The target was the UPF0250 protein CC99x_003020 from Pseudomonadota.

Target sequence: MQGGNSTPLSFPCEFIFKIIGESKVEFEGEVVAIIRKHFPLLGEGAIRFNSSKNAKYLSLTVTVQASSQEQLDAAYQDLSHNPLVLFVL

Starting binder sequence: QPLRRYSFLFRLPGLAGADDDDEENTVEMDFEQIDDDHFEVTLRVNGEEARAIIPADGSDATDLAKALSSLSGASAEEMAELAEILVAALLSQ

Predicted complex (target, then binder):
Amino acid sequence: MQGGNSTPLSFPCEFIFKIIGESKVEFEGEVVAIIRKHFPLLGEGAIRFNSSKNAKYLSLTVTVQASSQEQLDAAYQDLSHNPLVLFVL
Amino acid sequence: QPLRRYSFLFRLPGLAGADDDDEENTVEMDFEQIDDDHFEVTLRVNGEEARAIIPADGSDATDLAKALSSLSGASAEEMAELAEILVAALLSQ
Repeated sequence: MQGGNSTPLSFPCEFIFKIIGESKVEFEGEVVAIIRKHFPLLGEGAIRFNSSKNAKYLSLTVTVQASSQEQLDAAYQDLSHNPLVLFVL
Repeated sequence: QPLRRYSFLFRLPGLAGADDDDEENTVEMDFEQIDDDHFEVTLRVNGEEARAIIPADGSDATDLAKALSSLSGASAEEMAELAEILVAALLSQ
């Protein structure tokens, strides 16, 4: 896993994904679909959006309840391989 | 206060070629808080490395934009918008 973790997580835990991509109409839907695949209890209000100054990029902040490192790693891999995603923090 | 460190991989705009392996356009980015007021960012791709120092309060992403520019070939002005949203995402917890 290439995501930054400097200390081990104690599961279950709240985890926050920050996903940056180009501002395209498909971006939010693609990211949400990936997140719900791995975290099916994703609630309303779990997702916050921020656009860059000229709306070229979009940042999604997604809060999930993570059950294991395997769950987080699997989600990270799916997000990182989606061509609409530039960064996963 | 504990020093914060983050590592991730990402696809850098401007490095993408047709049908490239993800590894060829994938940048390793390390964010390390070096004191209460600064992060050091190290970017690595294709055997090249660039570094930036950014204020921990997110007030200036210019040095990160220059680092991204040096690796991508795009201008620092073009990279500024990407640098700014990245800094905002990292530091707006």

All structures and outcomes described here were predicted by a model, and none was measured in an experiment.

The first variant, E81D/L82I in the binder's second helix, left predicted affinity about where it was. Binder E81 had hydrogen-bonded to target S52 and N54 and to the backbone of N54, A55 and K56. The shorter D81 still reached that target loop, bonding to S52 and the backbone of K53, N54 and K56. Binder I82 kept the contact with target Y57 and added F87, while binder R11 lost its hydrogen bonds to target V85 and L86. Gains and losses may have balanced, and the starting design remained the parent sequence.

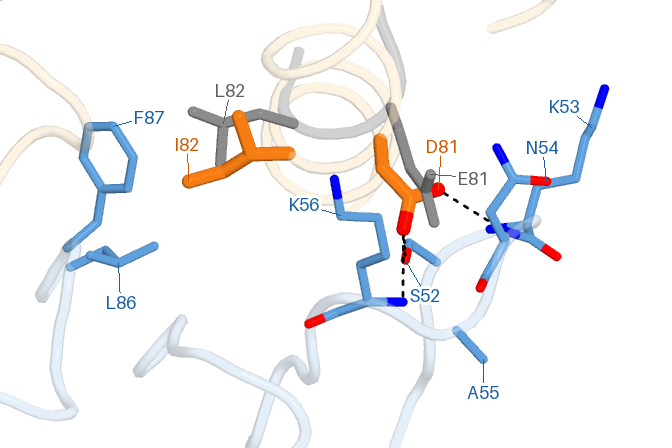
Binder E81D/L82I is shown with old side chains in gray, new ones in orange, and target residues, including S52, N54, K56 and F87, in blue. In every panel, a dashed line is a polar contact in that particular model; the text follows the consensus of the predictions, so the two can differ.

L86V, in the same helix, made no appreciable difference to predicted binding. Leucine had rested against target I20, whereas valine lay against target F87. One hydrophobic contact apparently stood in for another, and the substitution was not kept.

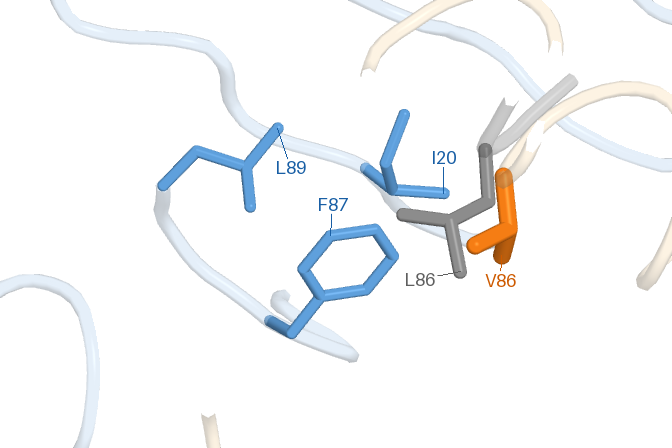
Binder L86V is shown with target I20, F87 and L89.

Predicted affinity fell with R11K/E81S, which changed the binder's first strand and second helix. K11 kept hydrogen bonds to the backbone of target N82 and L86 but lost the one to V85. S81 still bonded to target N54 but gave up the bonds to S52 and the loop backbone, and binder L86 left target I20. A short, neutral serine is probably a poor replacement for a carboxylate among backbone amides, although either substitution could have caused the decline. Both were discarded.

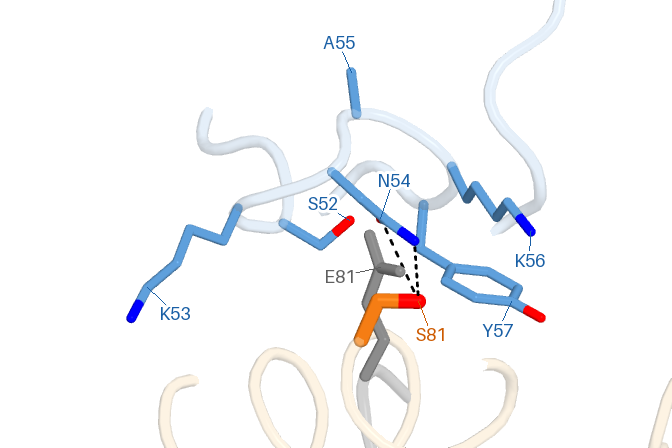
Binder E81S is shown beside target residues S52 through Y57.

With F10V, in the first strand, predicted affinity rose. Valine touched target F87 as phenylalanine had, while binder F8 lost its contact with that residue and binder L86 lost target I20. These contacts did not explain the gain. A smaller, β-branched residue may simply have suited the strand better. This variant became the parent sequence.

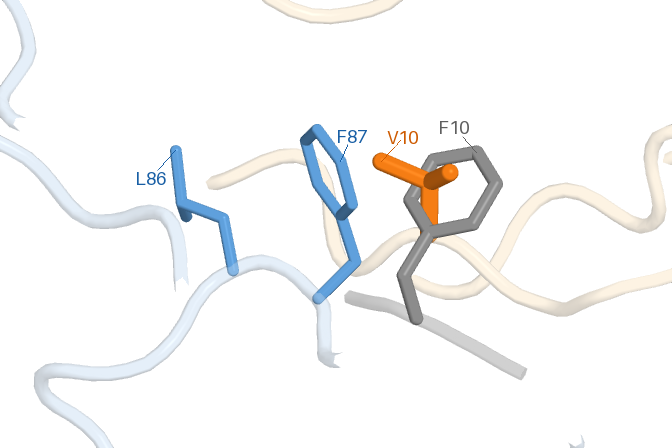
Binder F10V is shown with target L86 and F87.

S7E, also in the first strand, was expected neither to help nor to hurt. Serine had grazed target Q2, and glutamate only brushed target Y76 and V88. New contacts appeared between binder F8 and target Y76, binder R11 and target P83, and binder L82 and target F87. They brought no net benefit, and the parent sequence kept S7.

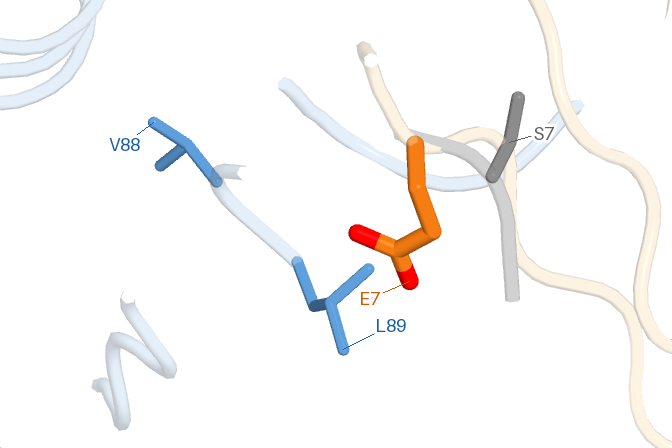
Binder S7E is shown near target V88 and L89, with the old binder laid onto the new pose.

Reversing a charge in the second strand with E28R left predicted affinity essentially unchanged. Neither side chain made a lasting contact with the target, which probably explained why the charge mattered so little. The substitution was not carried forward.

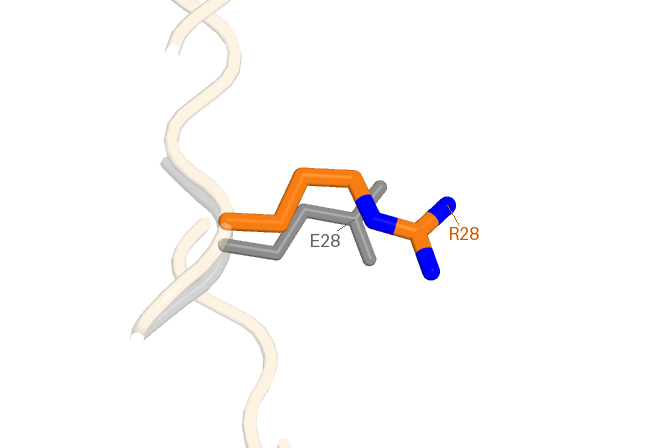
Binder E28R is shown with no target residue close enough to be drawn.

M29L/I85V, pairing a second-strand substitution with one in the second helix, was expected to help. Binder position 29 had no steady target partner before or after. Binder I85 had lain against target S52, Y57, L58 and S59, whereas V85 sat against I20 and Y57. The smaller side chain may have fitted this hydrophobic patch more comfortably, but no variant separated its effect from that of M29L. Both substitutions joined F10V in the parent sequence.

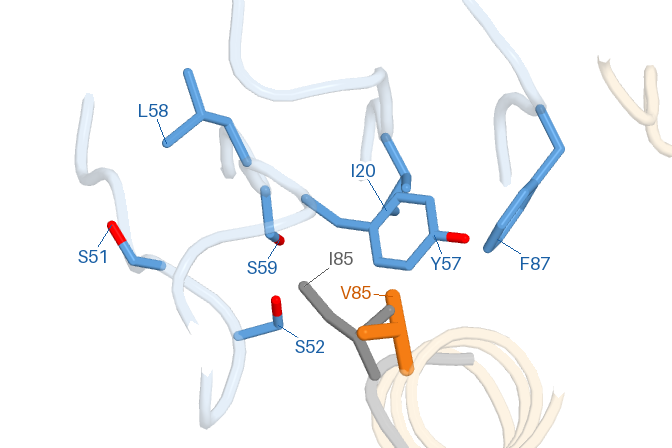
Binder I85V is shown among target residues including I20, S52, Y57 and S59.

Predicted affinity fell sharply with E81Y/V85W, both in the second helix. In the parent sequence, E81 had hydrogen-bonded to the target's S52–K56 loop and V85 had met target I20 and Y57. The variant could not be placed reliably on the target, so its contacts were unknown. Loss of the carboxylate, crowding by the aromatic rings, or both were plausible causes, and the pair was dropped.

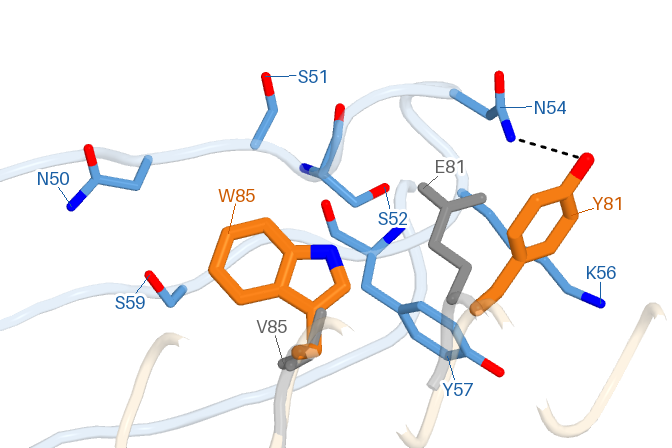
Binder E81Y/V85W is shown with target residues including S52, N54, K56 and Y57.

R5K/A89R, in the first strand and second helix, was expected to hurt. Binder position 5 stayed marginal, moving from a faint contact with target N5 to faint ones with G3 and G4. Binder R89 preserved alanine's backbone hydrogen bond to target K18 but leaned on I20 in place of F87. A long, positive side chain may have been ill suited to a hydrophobic surface beside a lysine, though A89R was not tested alone. Neither substitution was kept.

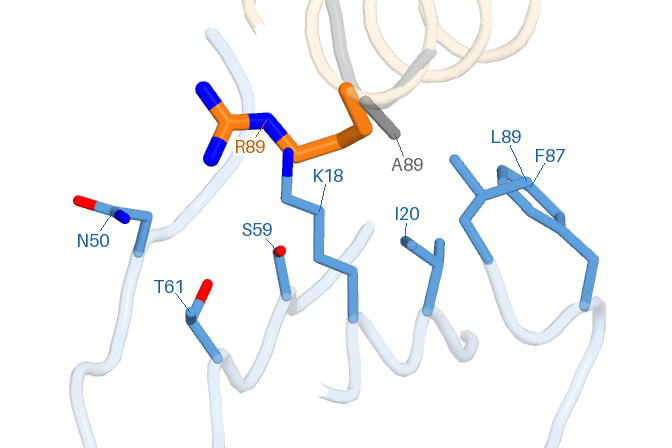
Binder A89R is shown with target residues including K18, I20 and F87.

The second-helix pair E81D/L86F produced a large fall in predicted affinity. D81 bonded to target S52 and the backbone of K53 and N54, but no longer to the N54 side chain or the backbone of A55 and K56. F86 touched target F87, as leucine had. Elsewhere, binder R11 lost its bond to the backbone of target S80, and binder L90 parted from target L89. Shorter reach at one position and extra bulk at the other could both have contributed. The parent sequence stood.

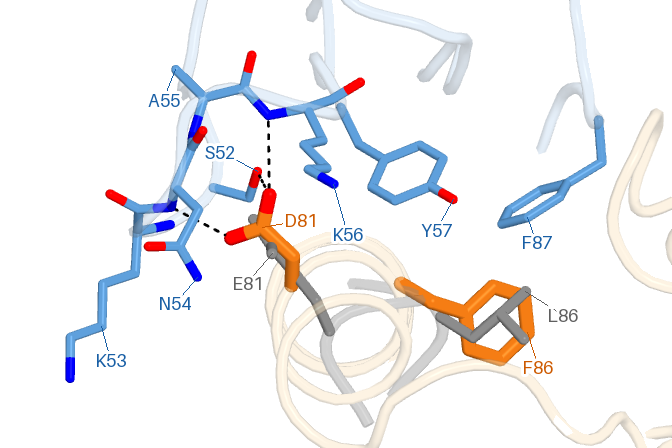
Binder E81D/L86F is shown with target S52 through Y57 and F87.

Removing a hydroxyl from the first strand with Y6F lowered predicted affinity. Tyrosine had rested against Q2 and G4 near the target's N-terminus, while phenylalanine found no steady partner. Binder F8 gained a contact with target F87, but this did not compensate. The hydroxyl may have helped the ring sit against that polar segment, and Y6 was retained.

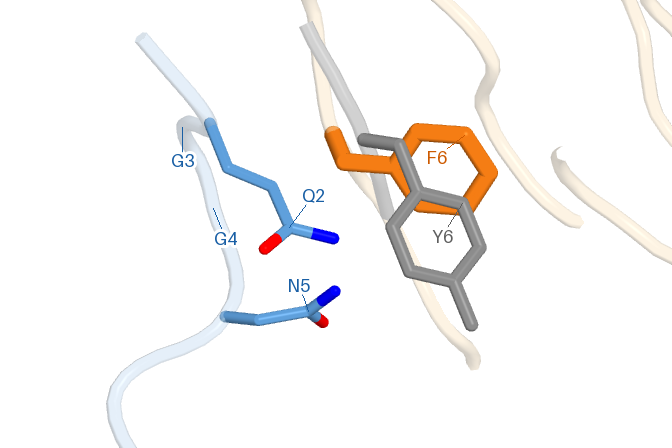
Binder Y6F is shown with target Q2, G3, G4 and N5.

S7E was tried again, now with M29L/I85V present, and predicted affinity fell. The faint contact with target Q2 disappeared, and binder R11 lost its hydrogen bonds to the backbone of target S80, V85 and L86. Those losses seemed to outweigh new contacts from binder F8 and L82 to target F87 and a bond from binder S92 to target K18. A substitution that had been neutral in one background was thus unfavorable in another, and it was set aside.

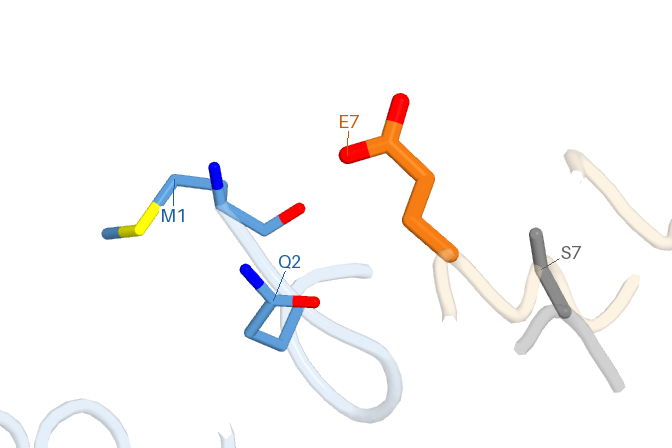
Binder S7E is shown near target M1 and Q2, with the old binder superimposed on the new pose.

Predicted affinity held about level with R5H in the first strand. Arginine had only skimmed target N5, and histidine did the same at target G3 and G4. The side chain appeared to contribute little, and the parent sequence kept R5.

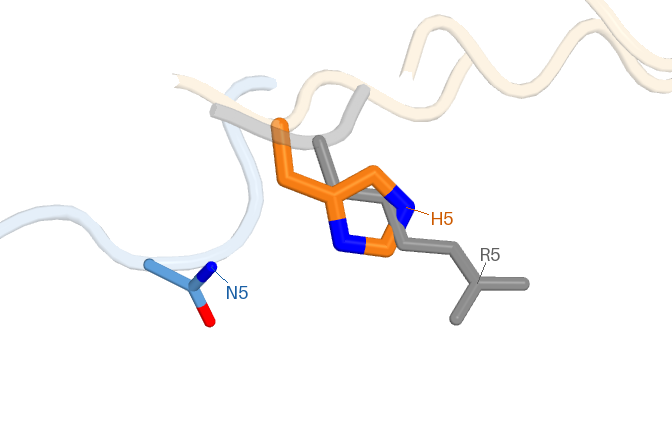
Binder R5H is shown with target N5.

E78N/L82R, in the second helix, was expected to hurt severely. Binder E78 had only just reached target K56, while L82 had made a hydrophobic contact with target Y57. No dependable arrangement of the complex emerged for the variant. Placing a charge against Y57 and removing an acid near K56 were both possible liabilities, and the pair was rejected.

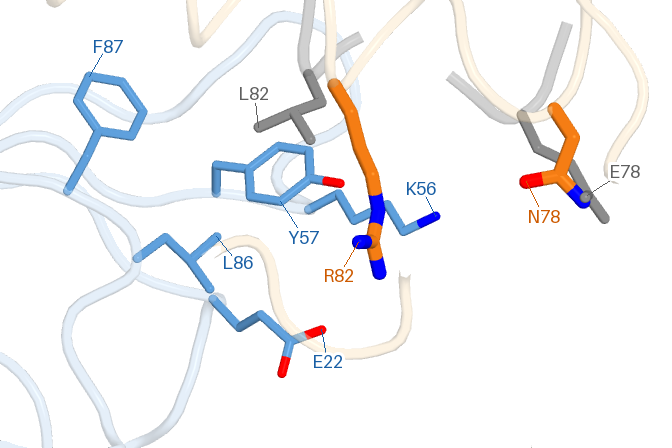
Binder E78N/L82R is shown with target E22, K56, Y57, L86 and F87, with the variant laid onto the earlier design's pose.

V10I, in the first strand, had little effect on predicted affinity. Both residues contacted target F87, consistent with this position accepting either β-branched aliphatic side chain. Valine stayed in the parent sequence.

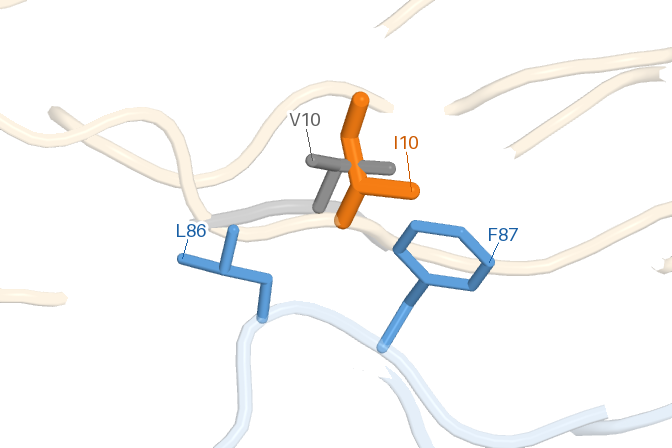
Binder V10I is shown with target L86 and F87.

On its own, L86F in the second helix made predicted affinity fall. Target F87 remained the partner, so the contacts offered no explanation, although the rigid ring may have been too bulky. The decline was smaller than for E81D/L86F on the same parent sequence, suggesting that E81D had added a cost in that pair. L86F was not kept.

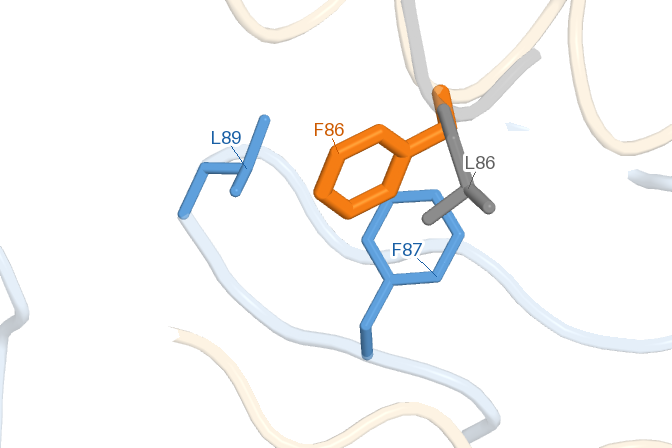
Binder L86F is shown with target F87 and L89.

L86I, at the same helix position, made predicted affinity rise. Isoleucine maintained the contact with target F87, and binder F8 now met that ring as well. Shape seemed to matter here: phenylalanine had been unfavorable and valine neutral in an earlier background, whereas isoleucine offered leucine's size with different branching. The substitution entered the parent sequence.

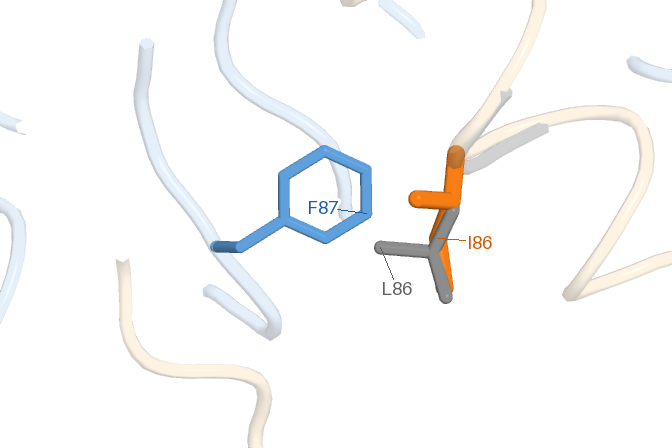
Binder L86I is shown with target F87.

The best design overall carried F10V/M29L/I85V/L86I. Its predicted affinity was far above that of the starting design, and its interface was modelled with confidence.

Final binder sequence: QPLRRYSFLVRLPGLAGADDDDEENTVELDFEQIDDDHFEVTLRVNGEEARAIIPADGSDATDLAKALSSLSGASAEEMAELAEVIVAALLSQ

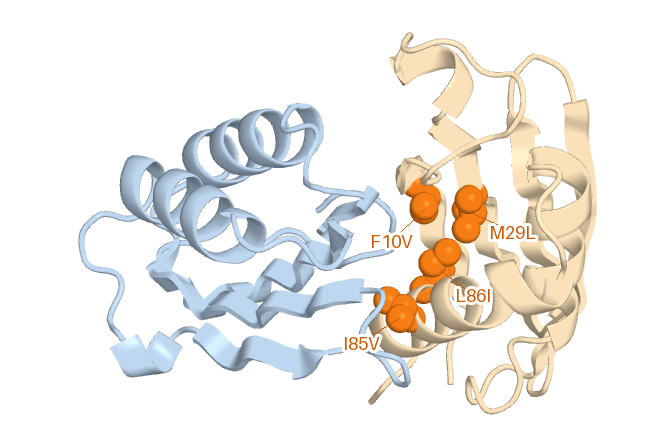
The whole final complex is shown with the target in pale blue, the binder in pale orange, and the side chains that differ from the start as orange spheres.

Taken together, the predictions favored compact aliphatic side chains against the target's hydrophobic strand surface at I20, Y57, F87 and L89. On the binder, that meant valine or isoleucine at position 10, isoleucine at 86, and valine at 85, the last adopted only together with M29L. Binder F8, L82, A89 and L90 completed this face.

Around it, the favored design had polar anchors directed largely at the target's backbone. A glutamate at binder position 81 held the target's S52–K56 loop, beside a salt bridge from binder E84 to target K53. An arginine at binder position 11 bonded to the backbone of target S80, N82 and V85 and paired its own backbone with target L86. A tyrosine at binder position 6 lay along the target's N-terminal segment, flanked by backbone hydrogen bonds from binder R5 and S7.

The predictions argued against phenylalanine at binder position 6 or 86, and against glutamate at 7 once M29L/I85V was present. On the weaker evidence of paired substitutions, they also favored keeping R11 and the full-length acid at 81, and avoiding large aromatics at 81 and 85 or arginine at 82 and 89.